# Reshaping a nanobody against an Arenibacter NTF2 family protein

Our starting design was a 126-residue nanobody set against a nuclear transport factor 2 (NTF2) family protein from an unclassified Arenibacter, possibly just one domain of it.

The target: MKSRVDAFHMADTTLNSDGVVDLLWPEFIMLADGNYIAYDNVREGTKAFMASLESFDSEWKNVRIIPIGNNHAISSFIFTDSLVAKDGTISQSQGPNTFVWEKRDGIWKVIYGDVDHYPME

The starting nanobody: DVQLVESGGGLVQAGGSLRLSCAASGFTISDVYVYWGRQAPGKGREWVSGISARTDKPAYASSVKGRFTISRDNAKNTLYLQMNNLKPEDTALYYCVKLPGSGDRISRASFFSLYWGQGTQVTVSS

In silico complex, binder last:
């Protein structure tokens, strides 16, 4: 399970949008900054977001993984994101992230996310 | 209400040119980040070119850099994509996209609530 959390972080920081999407079950829904976002919007939004970037640095602190029986787990952390867009724009944010993971046929993927982004500076 | 209406697509021979337009209403196009995307048959959506509202600096996907030019006409509230030296792999539905809100800040969260046009078809024959 920890290796799947690490895989998500690696996919983010290497701008691997397919790698991020492959970590989501098709039923995935995210509560992002107060809005529920369906899987299709997360998939397409992640692809467009990463395509617009030159670099994306993300630091995850206080990573916790809490098993809930054999087939579910919760991961949580505090992220600090720094990005440089292809147009030269620089942006930073931080906030909490919570994922709910489900194991199906031995494979762990995310079914639910809750994330808030707070601008820095 | 926010609306984005694309036009200028069509059938063109390889090596040809087209100019796409995206007429915006319900917001001022120079105040926000807007971009061109495309979706080829049987493929996912691809970010093609964007332009910063703050700096007017354009950015391009590597597959179109040097061939495509993004621009805005603020008086007409319209975004343009000039496409030169078109190739069969450029065949796609082309659409313009607005990030939410009134700012031009690129963030992960802003890409989850995009405003889409219906698109204009570009078909490049060999």
């Amino acid at each position: 399970m920890k290796s799947r959390v690490d895989a998500f972080h690696m996919a983010d920081t290497t701008l691997n949008s397919d790698g991020v999407v492959d970590l989501l079950w098709p039923e995935f829904i995210m509560l992002a900054d107060g809005n529920y976002i369906a899987y299709d919007n997360v998939r397409e939004g992640t692809k467009a977001f990463m395509a617009s970037l030159e670099s994306f640095d993300s630091e995850w602190k206080n990573v916790r993984i809490i098993p809930i029986g054999n087939n579910h787990a919760i991961s949580s952390f505090i992220f600090t994101d720094s990005l440089v867009a292809k147009d030269g724009t620089i942006s930073q944010s931080q906030g909490p992230n919570t994922f709910v993971w489900e194991k199906r046929d031995g494979i762990w993927k995310v079914i639910y996310g809750d994330v808030d982004h707070y601008p820095m500076e | 209400d926010v609306q984005l209406v694309e036009s200028g697509g069509g059938l063109v021979q390889a090596g040809g040119s087209l100019r796409l337009s995206c007429a915006a209403s319900g917001f001022t196009i120079s105040d926000v980040y807007v971009y061109w995307g495309r979706q080829a048959p049987g493929k996912g959506r691809e970010w093609v070119s964007g332009i910063s509202a703050r700096t007017d600096k354009p950015a391009y996907a590597s597959s179109v850099k040097g061939r495509f030019t993004i621009s805005r006409d603020n008086a007409k509230n319209t975004l343009y994509l000039q496409m030169n030296n078109l190739k069969p792999e450029d065949t796609a539905l082309y659409y313009c996209v607005k990030l939410p809100g009134s700012g031009d800040r690129i963030s992960r969260a802003s890409f989850f609530s995009l405003y889409w046009g219906q698109g204009t078809q570009v078909t490049v024959s060999s």

Residues are numbered sequentially along each chain, with no antibody numbering scheme. All structures and outcomes were predicted computationally, not measured by experiment.

The nanobody's CDR3 lay across a target helix and the neighbouring strands. Its F111 rested on the helix at G45, A48 and F49, its F112 met M30, I37 and V42, and its R108 formed a salt bridge with D12. Framework residues R45 and W47 lined the same helix, while CDR2 leaned on the target's K86–D87 loop.

Each mutant was built on the best design so far, the baseline, and compared with it. Replacements always refer to the nanobody.

## CDR2 and CDR3 against the loop and helix

We began with K57T and R105D, and the model rated this mutant much less likely to bind. K57 had lain against the target's D87, and R105 had only grazed the region around S91 and P119. Removing two positive charges and adding a negative one may have suited this acidic target poorly, but with no reliable pose we could not blame either replacement alone.

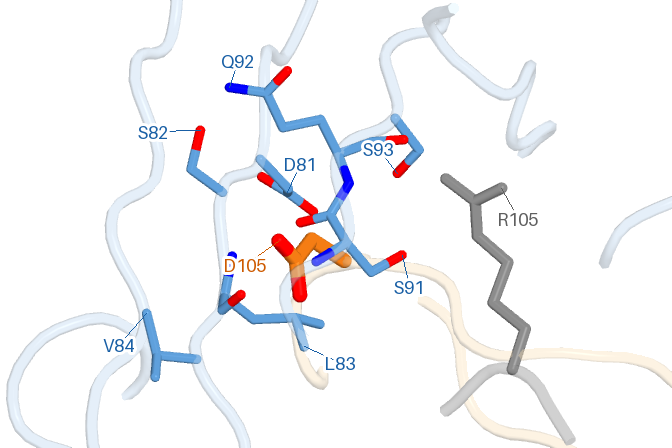
R105D laid onto the earlier pose near target L83, S91, Q92 and S93, with the old side chain gray, the new one orange and target residues blue. Dashes in these pictures mark polar contacts in a single prediction; the text goes by what most predictions agree on, which may be fewer bonds.

F111W came next and was more likely to bind, by the model. The tryptophan kept the contacts with the target's G45, A48 and F49 and extended to its S52, although the nanobody's A109 slipped off H117. Glycine and alanine leave a flat patch on a helix, which a broad ring could plausibly cover well. W111 entered the baseline.

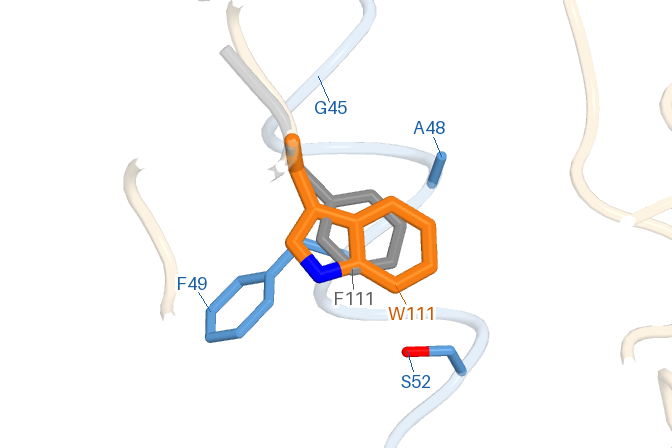
F111W beside target G45, A48, F49 and S52.

With S107A, A109L, W111Y and F112I together, binding became far less likely in the model. S107 and A109 had been marginal, whereas W111 and F112 had packed closely on the helix and adjacent strands. No dependable pose emerged, so the shrinking of both aromatic side chains was only a suspect.

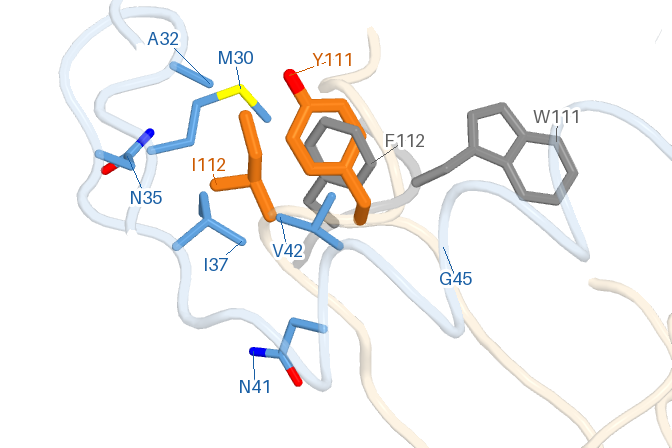
F112I and W111Y laid onto the earlier pose, with target M30, I37, V42 and G45.

Pairing P58Y with W111E also left a mutant much less likely to bind, by the model. P58 had merely brushed the target's D87, but W111 had covered the largely nonpolar helix face, where a charged glutamate would be costly to bury. That remained an inference, since the replacements came together and the complex could not be placed with confidence.

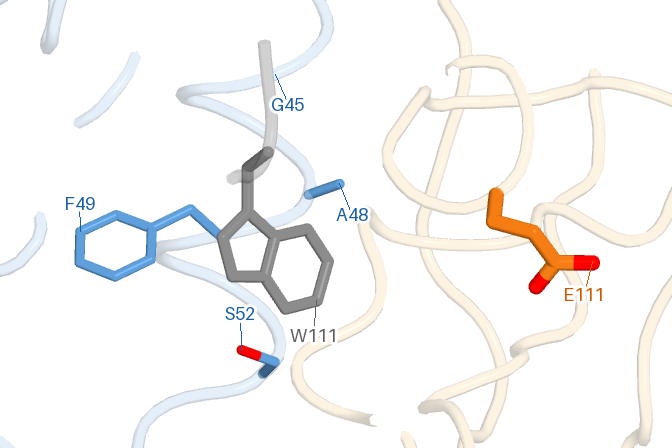
W111E laid onto the earlier pose against target G45, A48, F49 and S52.

F112P, on its own, made predicted binding far less likely. The phenylalanine had sat among the target's M30, I37, V42 and G45, and the mutant had no convincing pose. Proline probably left that hydrophobic site unfilled, and it may also have distorted the CDR3 backbone.

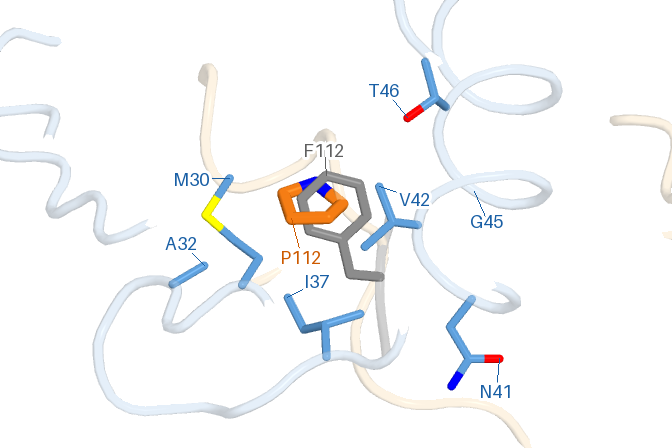
F112P among target M30, I37, V42 and G45.

At the same position, F112W was about as likely to bind as the baseline, by the model. Tryptophan kept the old contacts, reached the target's A32 and formed a hydrogen bond with T46. So there was room for a larger ring, though the added contacts brought no clear benefit here, and F112 stayed.

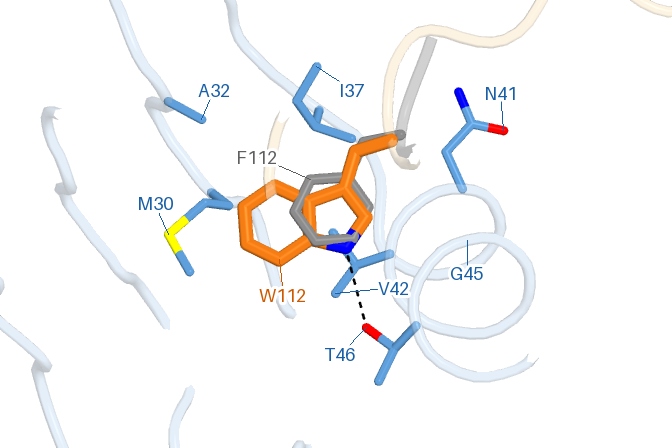
F112W with target M30, A32, I37, V42 and T46.

The model judged the combination of S52N, R108P, W111F and F112W much less likely to bind, and offered no trustworthy pose. The nanobody's S52 had touched the target's D87, and both aromatic positions had been well packed. R108 had paired with D12 and lain against F49. Proline cannot form that salt bridge and restricts the backbone, which made it a plausible but unproven culprit.

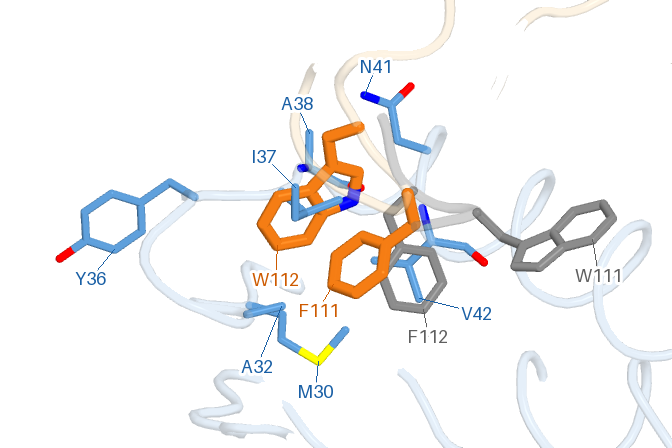
F112W and W111F laid onto the earlier pose near target M30, A32, I37 and V42.

Over in CDR2, A59F alone was far less likely to bind in the model's estimate. The alanine had fitted against the target's K86 and D87, and with phenylalanine no firm pose remained. Presumably the loop came too close to leave space for a ring.

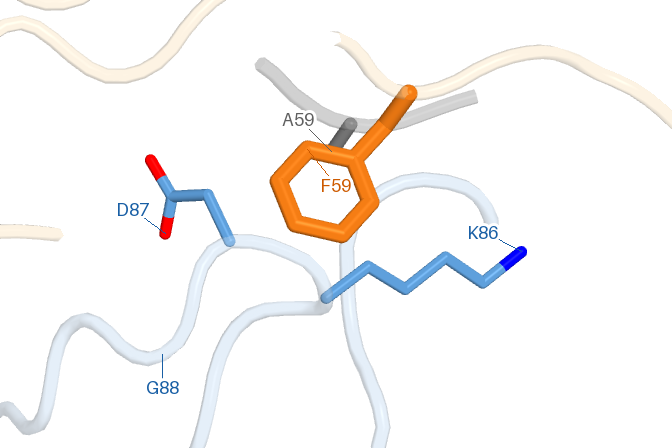
A59F beside target K86, D87 and G88.

## The strands and the rim of the interface

S107T gave a mutant that the model found more likely to bind. Serine had hardly reached the target's F49, while threonine settled against H117 on a strand. Elsewhere, the nanobody's R45 picked up packing with E44. The extra methyl group may have supplied a small nonpolar contact or steadied CDR3, and T107 was carried forward.

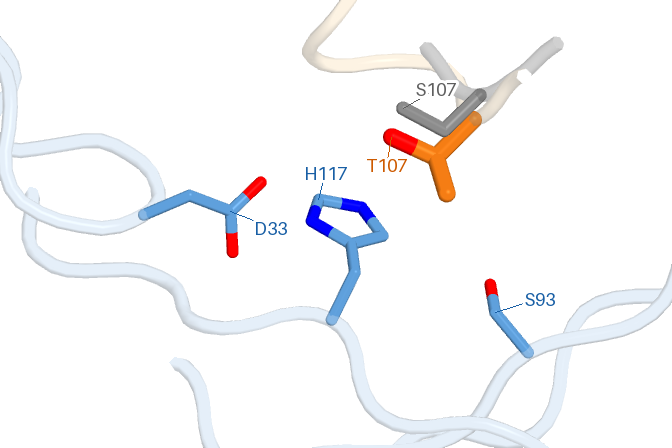
S107T near target D33, S93 and H117.

Then came S52A, A59S, R105K and L114F, which together were much less likely to bind, by the model. In this baseline, R105 donated hydrogen bonds to the target backbone at Q92 and Y118, an arrangement lysine might struggle to copy. The nanobody's S52 and A59 rested on the K86–D87 loop, and L114 just skimmed G45. Without a reliable pose, the cause stayed open.

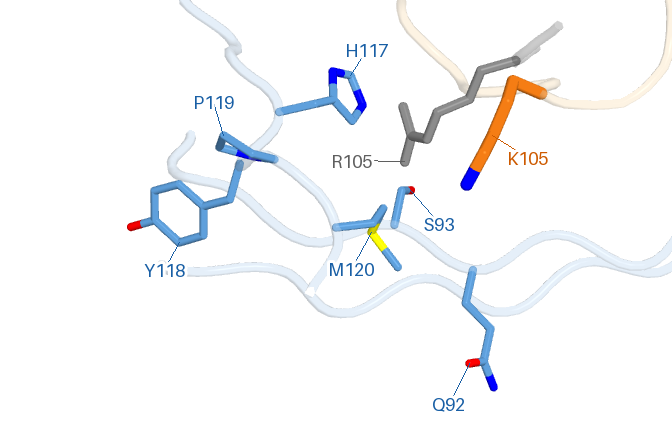
R105K near target Q92, Y118 and P119.

For P58T with S113L, the model's verdict was more likely to bind. Position 58 stayed peripheral, but where S113 had only grazed the target's I37, leucine packed against both I37 and N35. This hydrophobic contact was the natural explanation, although P58T could have contributed by relaxing the backbone. The nanobody's R45 and S52 lost their packing on E44 and D87, respectively. Both replacements joined the baseline.

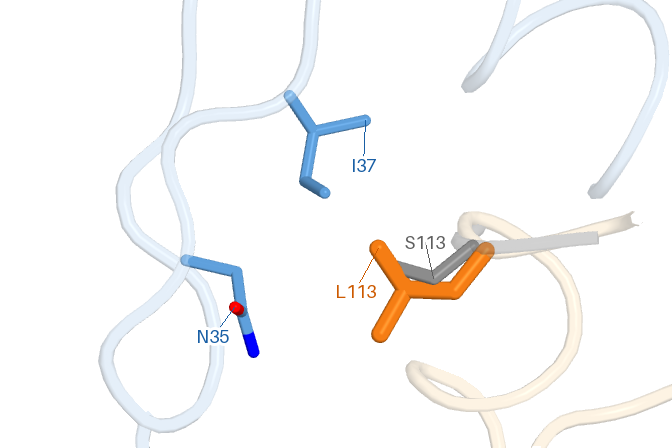
S113L against target N35 and I37.

## The helix face and its neighbours

W111F with F112W was less likely to bind, according to the model. F111 touched the same helix residues as the tryptophan had, including the target's S52, and W112 again added A32 and a hydrogen bond to T46. The nanobody's R45, D104 and I106 gained contacts too. Nothing in these contacts accounted for the decline.

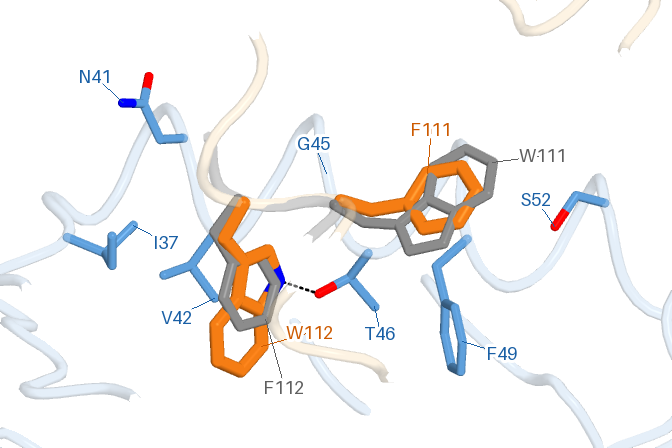
F112W and W111F with target I37, V42, T46, F49 and S52.

In CDR1, Y33N plus Y35M produced a mutant the model considered far less likely to bind. Y35 had packed on the target's A48, while Y33 had only light contact with its S52 and D87. No credible pose was found. The tyrosines may have supported the nanobody's own loops, but their direct contacts said little about so large a drop.

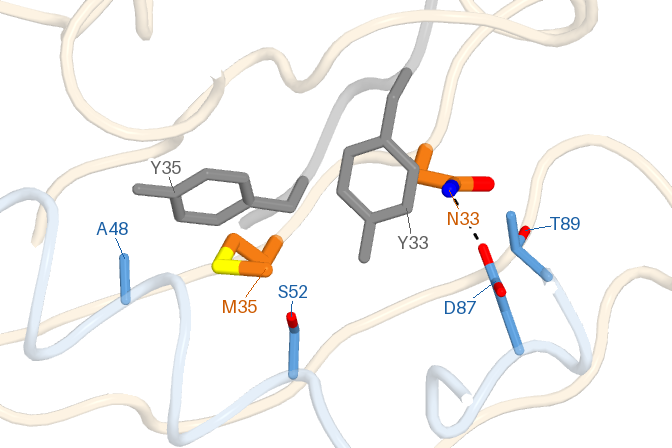
Y33N and Y35M near target A48, S52, D87 and T89.

W111F by itself was much less likely to bind, by the model. Phenylalanine again kept the same helix partners. However, the nanobody's L113 came away from N35 and I37, and its W47 from K86, even as R45 and I106 gained contacts. The smaller ring may have shifted how the whole nanobody sat. Since W111F with F112W had fallen less, W112 appeared to cushion this replacement.

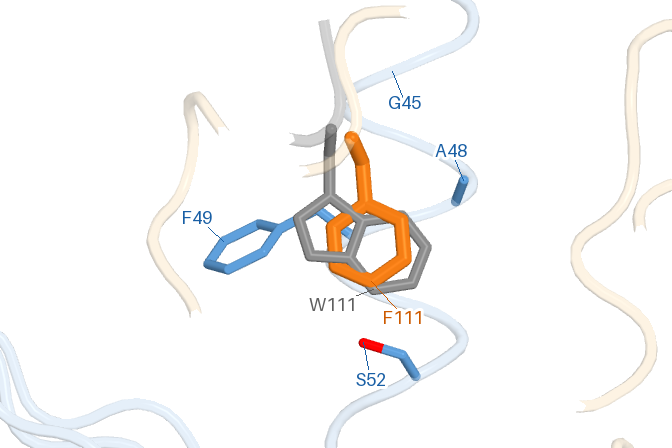
W111F against target G45, A48, F49 and S52.

Combining S52N, W111F, F112W and L114A made the nanobody more likely to bind, by the model. Where serine had only brushed the target's D87, N52 packed on it and formed hydrogen bonds with it, including its backbone, and with T89. F111 kept the helix contacts, W112 bonded to T46 and the V42 backbone, and A114 gave up a faint contact with G45. The nanobody's R45 and I106 also gained backbone hydrogen bonds, with E44 and S91.

This mutant became the baseline. The aromatic pair alone had been unfavorable on the same background, so S52N, L114A or both had made the difference. Asparagine, whose amide both donates and accepts hydrogen bonds, looked well suited to the polar loop. Its company here also deepened the suspicion of R108P, which had earlier accompanied S52N and the same aromatic pair, though on a different baseline.

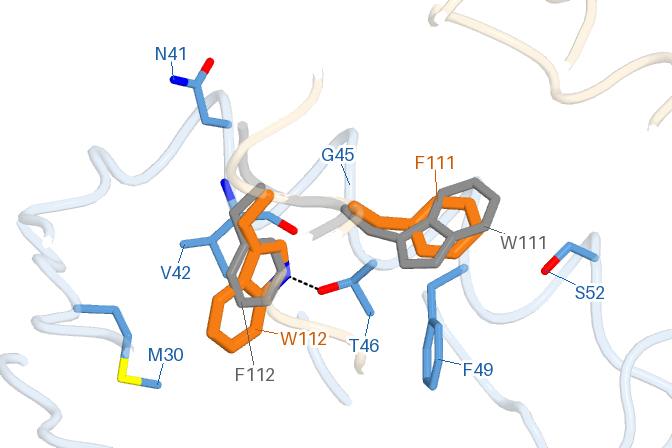
F112W and W111F with target M30, V42, G45, T46 and F49.

## Around the binding loops

With R105Y and I106V, the modelled likelihood of binding was essentially unchanged. Tyrosine packed on the target's S93 and P119, which arginine had only skimmed in this baseline. The shorter valine kept the backbone hydrogen bond to S91 but lost L83 and T89, while the nanobody's Y33 gained contact with D87. Gains and losses may have cancelled, and neither replacement was kept.

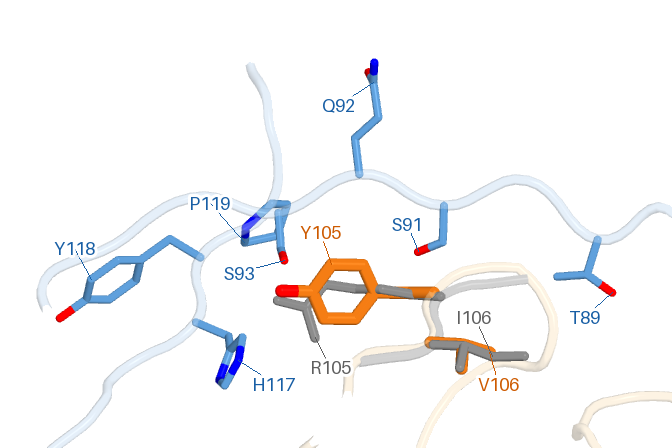
R105Y and I106V near target T89, S91, S93 and P119.

T55P was neither more nor less likely to bind, as far as the model could tell. Threonine had scarcely met the target's D87, and proline made no lasting contact. The nanobody's N52 traded its packing and backbone-mediated bonds with D87 for a different hydrogen bond to that residue, suggesting that the exact geometry there was negotiable. The baseline stood.

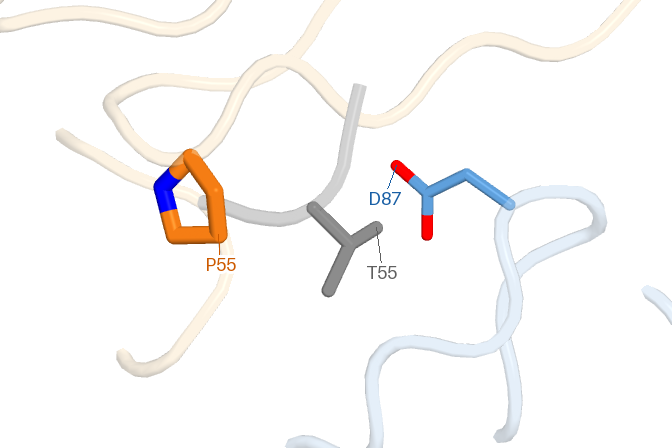
T55P near target D87.

Y35D together with W112Y came out less likely to bind in the model. Y112 kept the hydrogen bond to the target's T46 and most of the packing, but lost A32 and the bond to the V42 backbone. The nanobody's D35 lacked the tyrosine's light contact with A48, and R108 left F56, while I106 gained F49. Either the smaller ring or the new charge could have been responsible, and both were dropped.

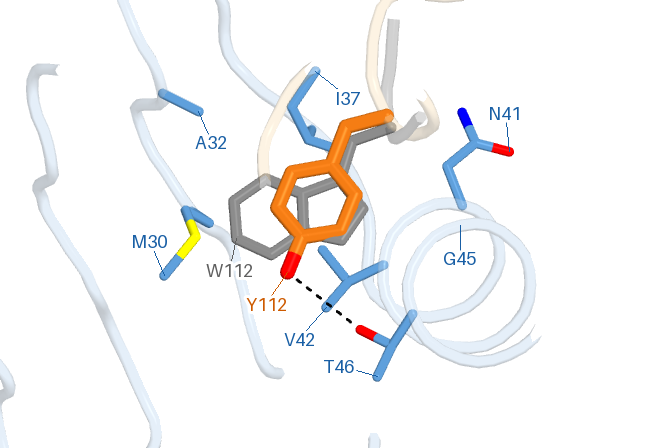
W112Y among target M30, A32, I37, V42 and T46.

## What this target wanted

The best design overall carried S52N, P58T, S107T, F112W, S113L and L114A, with position 111 back at phenylalanine. By the model, it was far more likely to bind than the start, and its interface was predicted with confidence.

The final nanobody: DVQLVESGGGLVQAGGSLRLSCAASGFTISDVYVYWGRQAPGKGREWVSGINARTDKTAYASSVKGRFTISRDNAKNTLYLQMNNLKPEDTALYYCVKLPGSGDRITRASFWLAYWGQGTQVTVSS

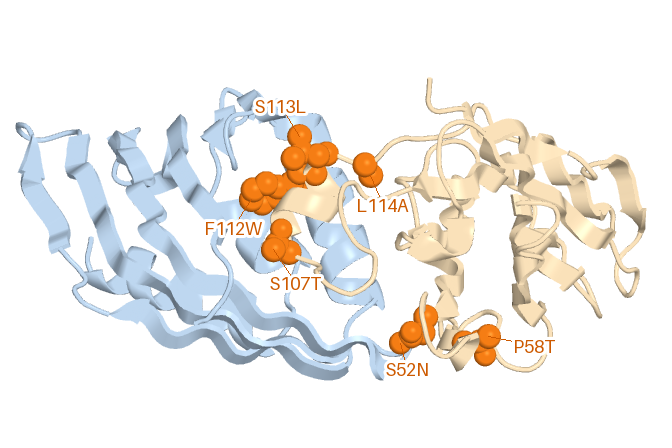
The whole final complex, with the target pale blue, the nanobody pale orange and side chains that differ from the start as orange spheres.

So what did the predictions favor? At the centre, they favored two aromatic side chains in CDR3. Nanobody position 111 covered the target helix at G45, A48 and F49, with tryptophan preferred in the single replacements and phenylalanine doing well alongside N52, W112 and A114. Position 112 took a large ring among the target's M30, I37 and V42, where tryptophan could also bond to T46.

Around that core, the favored design placed leucine at 113 against the target's I37, threonine at 107 against H117 and arginine at 108 opposite D12. Its framework R45 and W47 stayed along the helix. Facing the target's K86–D87 loop, it had a hydrogen-bonding asparagine at 52 and a small alanine at 59.

The clearest things to avoid were proline at 112, a bulky ring at 59 and shrinking W111 without accompanying changes. Acidic residues at 35, 105 or 111, proline at 108 and loss of the CDR1 tyrosines were also disfavored, though only in combinations. And added contacts did not always raise the predicted likelihood of binding, so each replacement had to be judged with its neighbours.